Mutational analysis of a minibinder against a HigA family antidote protein

Target, a HigA family addiction module antidote protein from Gemmatimonadaceae: MAMHSPPHPGVFLRDEVLVANGLSVSETADLLEVARPTLSKLLNGRADLSAEMALRFEQVFGLRMATLLAMQAAYDEATIRQTRAKLRLKPFRPAAV

Starting binder, 63 residues: SLAELEALKKSLEERYREVQAELEAELASGNASEERIEALKNALFALRYMIVWVEVDMEEASQ

The site comprised the target's N-terminal stretch (M1 to P7), its loop from G62 to R64, and helical residues including F12, E16, L68, M71 and A74. The binder met this surface mainly through its second helix, while its first helix lay against target M1 and M3. All structures and binding outcomes were computed, and none was tested experimentally. Mutations refer to the binder, and each variant was made from and compared with the current lead, initially the starting design.

1. E4I and W53L replaced a glutamate touching target M1 and a tryptophan lying against target M3, S5, P6, P7 and A74. The variant was predicted to bind far worse. No reliable complex could be modelled. Leucine may be too small to cover the tryptophan's patch, although the mutations were not separated.

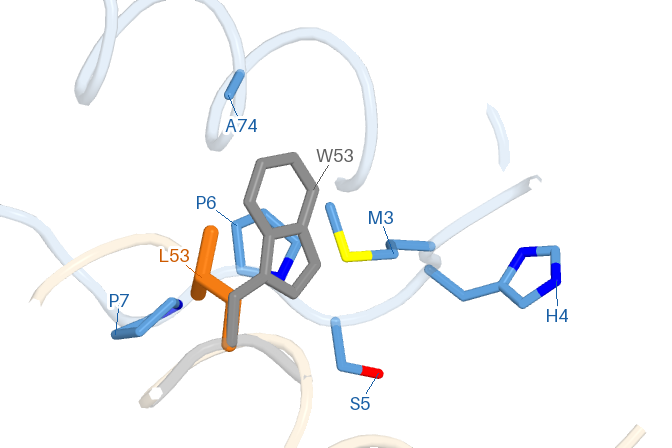
W53L near target M3 to P7 and A74, with the variant overlaid on the earlier pose (old side chain gray, new orange, target blue). These views use one predicted model apiece and draw its polar contacts as dashes; the discussion ignores those that don't recur across predictions.

2. Y49F removed a hydroxyl from a tyrosine that contacted target P7, F12 and M71 and hydrogen-bonded to the P7 backbone. The change was neutral for predicted binding. Phenylalanine lost the bond but kept the packing, suggesting that the ring mattered more than the hydroxyl.

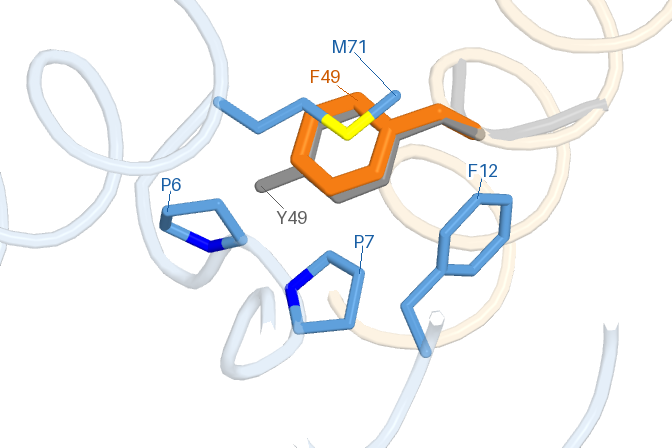
Y49F with target P6, P7, F12 and M71.

3. L8A and V54Y altered a leucine touching target M1 and M3 and a valine touching M3. Predicted binding was equivalent to the current lead's. A8 lost contact and Y54 stayed on M3, while binder M50 reached target M3 and binder F45 reached target T67. These gains may have offset the loss.

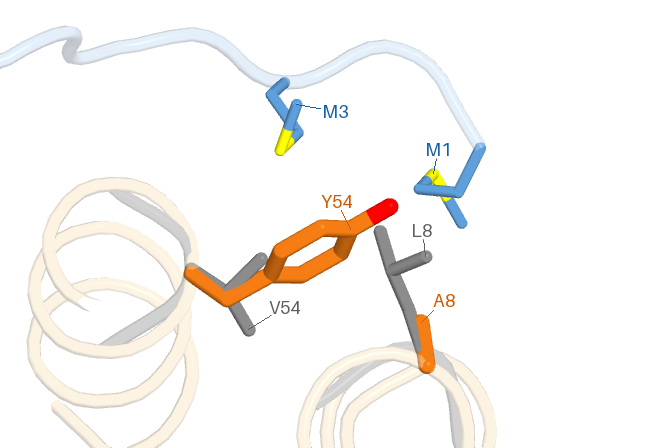
L8A and V54Y with target M1 and M3.

4. E22Q changed a first-helix residue away from the interface, and A46E a second-helix alanine that grazed target T67. The modelled interface strengthened, and the variant became the current lead. E46 formed a salt bridge with target R64 and both packed against and hydrogen-bonded to T67. Binder F45 also reached T67 and V56 reached target S5, while Y49 lost its backbone bond. A carboxylate suits neighbouring arginine and threonine side chains, making A46E the likelier contributor.

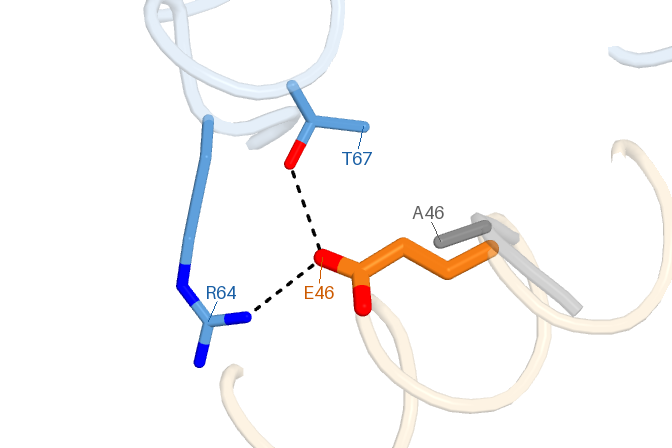
A46E with target R64 and T67.

5. W53K put lysine in place of the tryptophan spanning target M3, S5, P6, P7 and A74. This variant was predicted to bind worse. K53 only brushed the prolines, and binder D57 lost its hydrogen bond to the target S5 backbone. A flexible, charged chain was probably a poor substitute for a broad ring on this largely nonpolar patch.

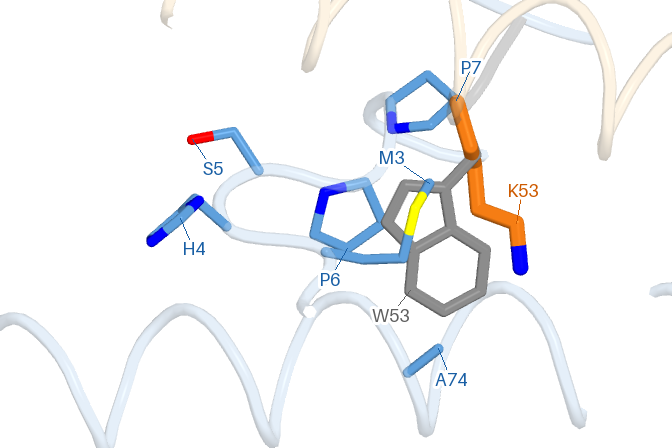
W53K with target M3 to P7 and A74.

6. E4M, E38D, F45Q and D57N were combined. E4 had touched target M1, E38 had grazed G62, F45 had nestled among F12, L13, L63, T67, L68 and M71, and D57 had contacted M3 and bonded to the H4 and S5 backbone. The set was a large setback for predicted binding. It gave no dependable pose. Polar glutamine in a hydrophobic pocket was a plausible cause, but was not isolated.

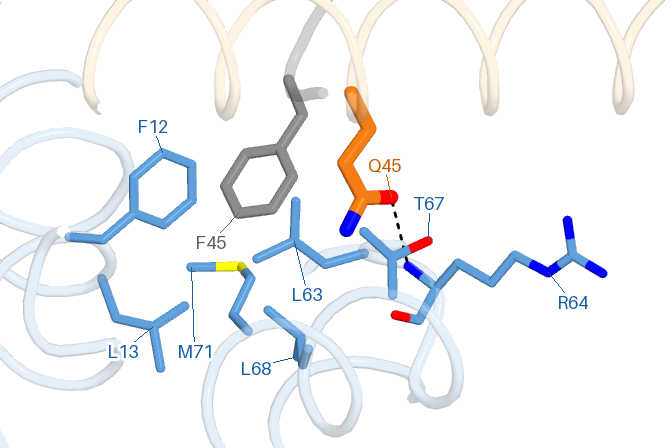
F45Q with target F12, L13, L63, T67, L68 and M71.

7. E46S and Y49F changed the glutamate engaging target R64 and T67 and the tyrosine against P7, F12 and M71. Relative to the current lead, predicted binding was weaker. S46 lost the salt bridge and hydrogen bond, and binder F45 lost contact with T67, whereas F49 kept its packing. Since Y49F alone had been neutral, the result pointed to the loss of E46.

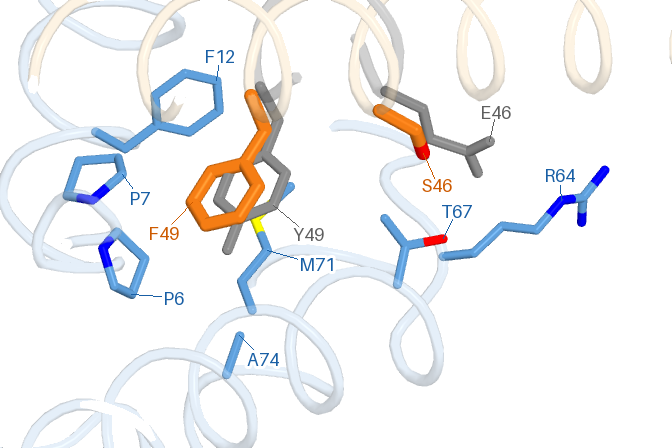
E46S and Y49F with target P7, F12, R64, T67 and M71.

8. A61L enlarged a residue near the binder's C-terminus that had no persistent target contact. The modelled interface was about as strong as before. Leucine also stayed clear of the target, so its extra nonpolar surface presumably went unused.

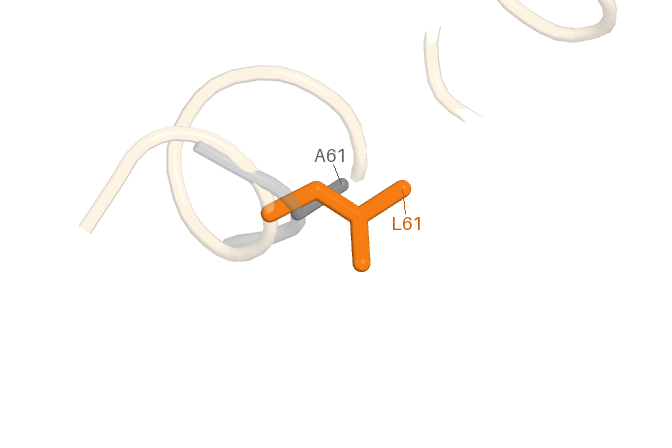
A61L, with no target residue near enough to draw.

9. L5Y, N42D, R48M and V52M were introduced together. L5 had touched target M1, N42 had bonded to the G62 and R64 backbone, R48 had met F12 and formed a salt bridge with E16, and V52 had contacted P7 and F12. The variant was expected to bind much worse. Y5 gained a bond to the target A2 backbone, Y49 regained its own, and M52 kept valine's partners. However, D42 traded its backbone bonds for one to target T67, and the salt bridges from positions 46 and 48 both disappeared. These losses probably outweighed the gains.

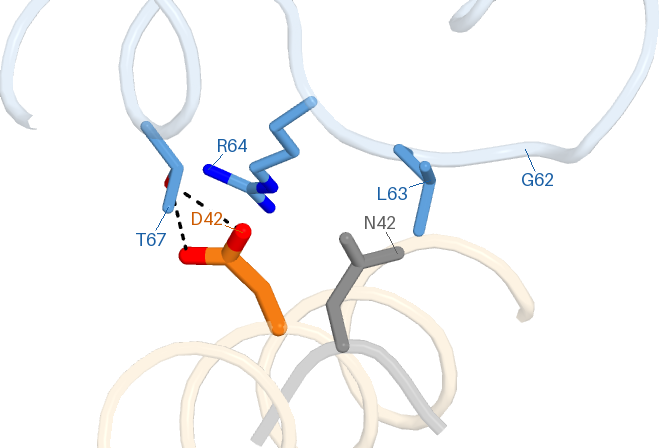
N42D with target G62, L63, R64 and T67.

10. S11E, R15Q and A25E changed first-helix residues without lasting target contacts, and E38R changed the glutamate grazing target G62. Together they improved predicted binding and were carried forward. R38 also only skimmed G62 and the others stayed out of contact, so the contacts did not explain the gain.

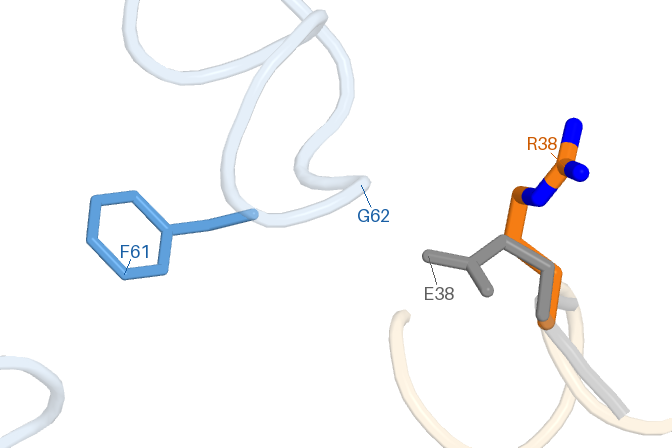
E38R with target F61 and G62.

11. R38E restored the glutamate beside target G62, and F45L replaced the phenylalanine in the hydrophobic pocket. Against the current lead, predicted binding was far weaker. L45 kept target F12, L63 and M71 but lost L13, T67 and L68, while Y49 recovered its backbone bond. An underfilled pocket was a likely reason, though the reversion may have contributed.

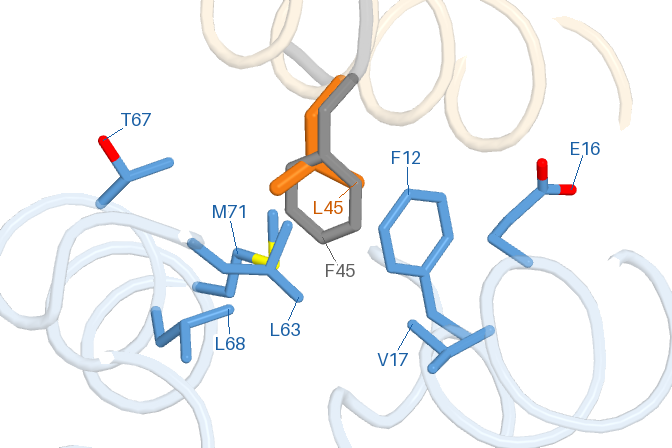
F45L with target F12, L63, T67, L68 and M71.

12. V56N replaced a valine resting against target S5. The mutation strengthened the modelled interface, giving a new current lead. N56 kept the contact and added a hydrogen bond to the S5 backbone, while binder L5 and V54 gained contacts with target M1 and M3, respectively. The amide probably helped by pairing with exposed loop backbone, which valine's side chain cannot do.

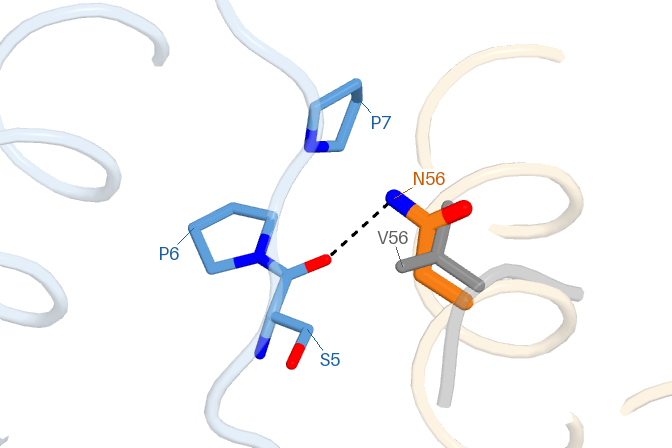
V56N with target S5, P6 and P7.

13. E4R reversed the charge of a residue that now only brushed target M1. The variant was predicted to bind about as well. R4 lay more fully against M1, but this peripheral contact apparently added little.

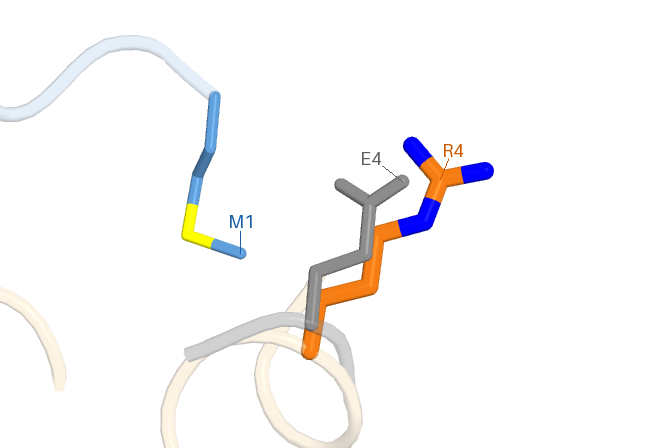
E4R with target M1.

14. N42R, F45W, Y49F and D57E changed residues that contacted, respectively, target G62 and R64, the hydrophobic pocket, the P7, F12 and M71 patch, and M3 to S5. The combination was a major setback for predicted binding. R42 lost the G62 bond and sat near the like charge of target R64. W45 touched F12, E16 and L63 but no longer L13, T67, L68 or M71, and binder E46 lost its packing against T67. F49 and E57 kept their predecessors' interactions, so repulsion and a poorly fitting ring were the likelier causes.

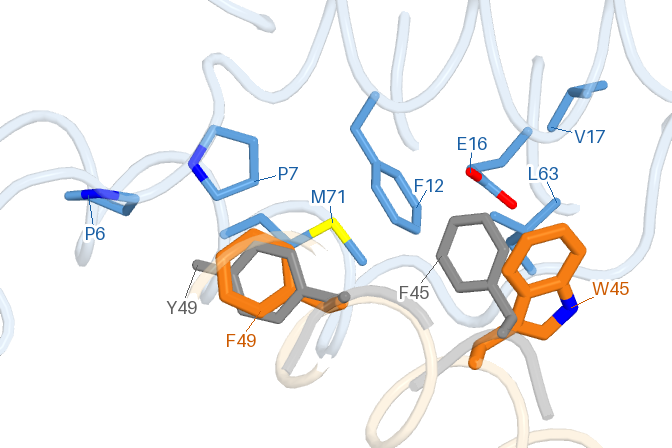
F45W and Y49F with target P7, F12, E16, L63 and M71.

15. N42Q lengthened the asparagine bonded to the target G62 backbone, and W53V shrank the tryptophan on the N-terminal stretch. Predicted binding was much weaker than the current lead's. Q42 bonded instead to the target R64 backbone and T67, and V53 retained only M3 and P6. Although binder Y49 reached target M3, binder L5, V54 and D57 lost packing against M1 or M3. The shrinking N-terminal interface suggested a cost from W53V, without excluding one from N42Q.

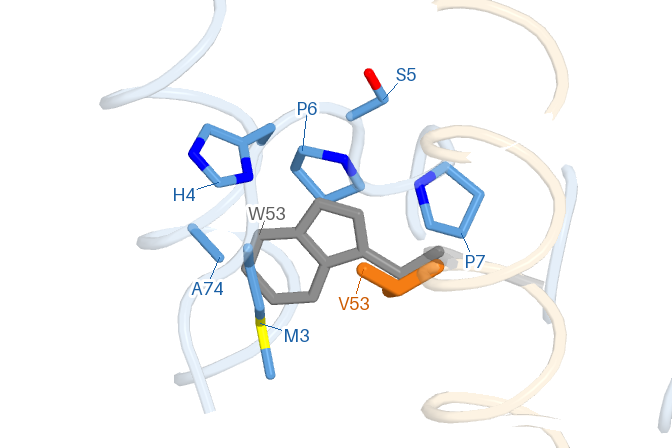
W53V with target M3 to P7 and A74.

16. E4I and V52Y changed the glutamate grazing target M1 and the valine against P7 and F12. The modelled interface weakened sharply. I4 lost contact, but Y52 kept both partners and hydrogen-bonded to target D15, and binder D57 gained a bond to target S5. The contacts did not account for the decline, though tyrosine may have been too bulky here.

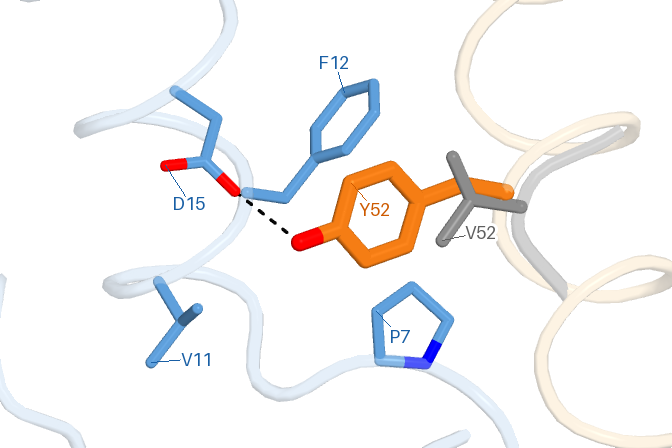
V52Y with target P7, V11, F12 and D15.

17. E4R, F45N, E46H and N56K replaced the residues facing, respectively, target M1, the hydrophobic pocket, R64 and T67, and S5. This variant was predicted to bind far worse. No trustworthy binding arrangement emerged. E4R alone had been neutral, which implicated the others: together they removed the pocket's aromatic ring, a carboxylate and a backbone-binding amide.

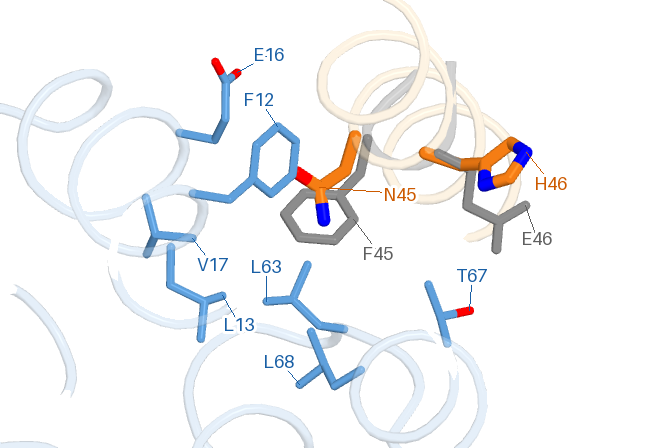
F45N and E46H near target F12, L13, L63, T67 and L68, with the variant overlaid on the earlier pose.

18. R38F replaced an arginine that by now rested against target G62. The change was neutral for predicted binding and was not retained. F38 touched both G62 and R64, and the outcome suggested that position 38 did not need a positive charge.

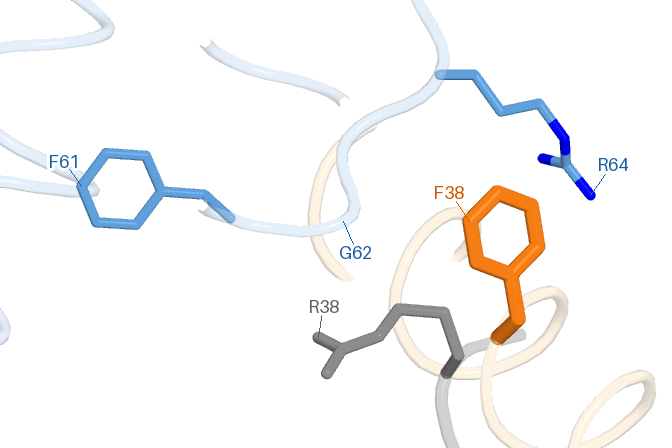
R38F with target F61, G62 and R64.

Variant 12 was the best design overall, carrying S11E, R15Q, E22Q, A25E, E38R, A46E and V56N. Its interface was modelled with confidence, and it was predicted to bind far better than the starting design.

Final binder: SLAELEALKKELEEQYREVQAQLEEELASGNASEERIRALKNALFELRYMIVWVENDMEEASQ

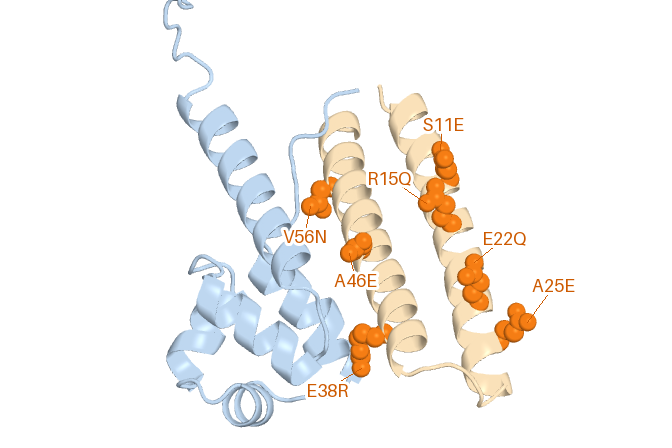
The final complex, with the target pale blue, the binder pale orange and side chains differing from the start as orange spheres.

The predictions favored a binder with aromatic anchors and well-placed polar groups along one helix. Phenylalanine at position 45 filled the pocket around target F12, L63, L68 and M71, and tryptophan at 53 covered the N-terminal stretch and A74. Between them, position 49 accepted tyrosine or phenylalanine. The favored polar groups were glutamate at 46 for target R64 and T67, and asparagine at 56 for the S5 backbone. The best design also kept N42 and D57 for backbone bonds, R48 for target E16, and the compact V52, although these were changed only in combinations.

The predictions disfavored smaller or charged residues at 53 and serine at 46. Every variant replacing F45, N42 or V52 also fared much worse, with individual blame unresolved. Peripheral positions 4, 38 and 61 each tolerated a single substitution, but extra contact or bulk there brought no predicted benefit.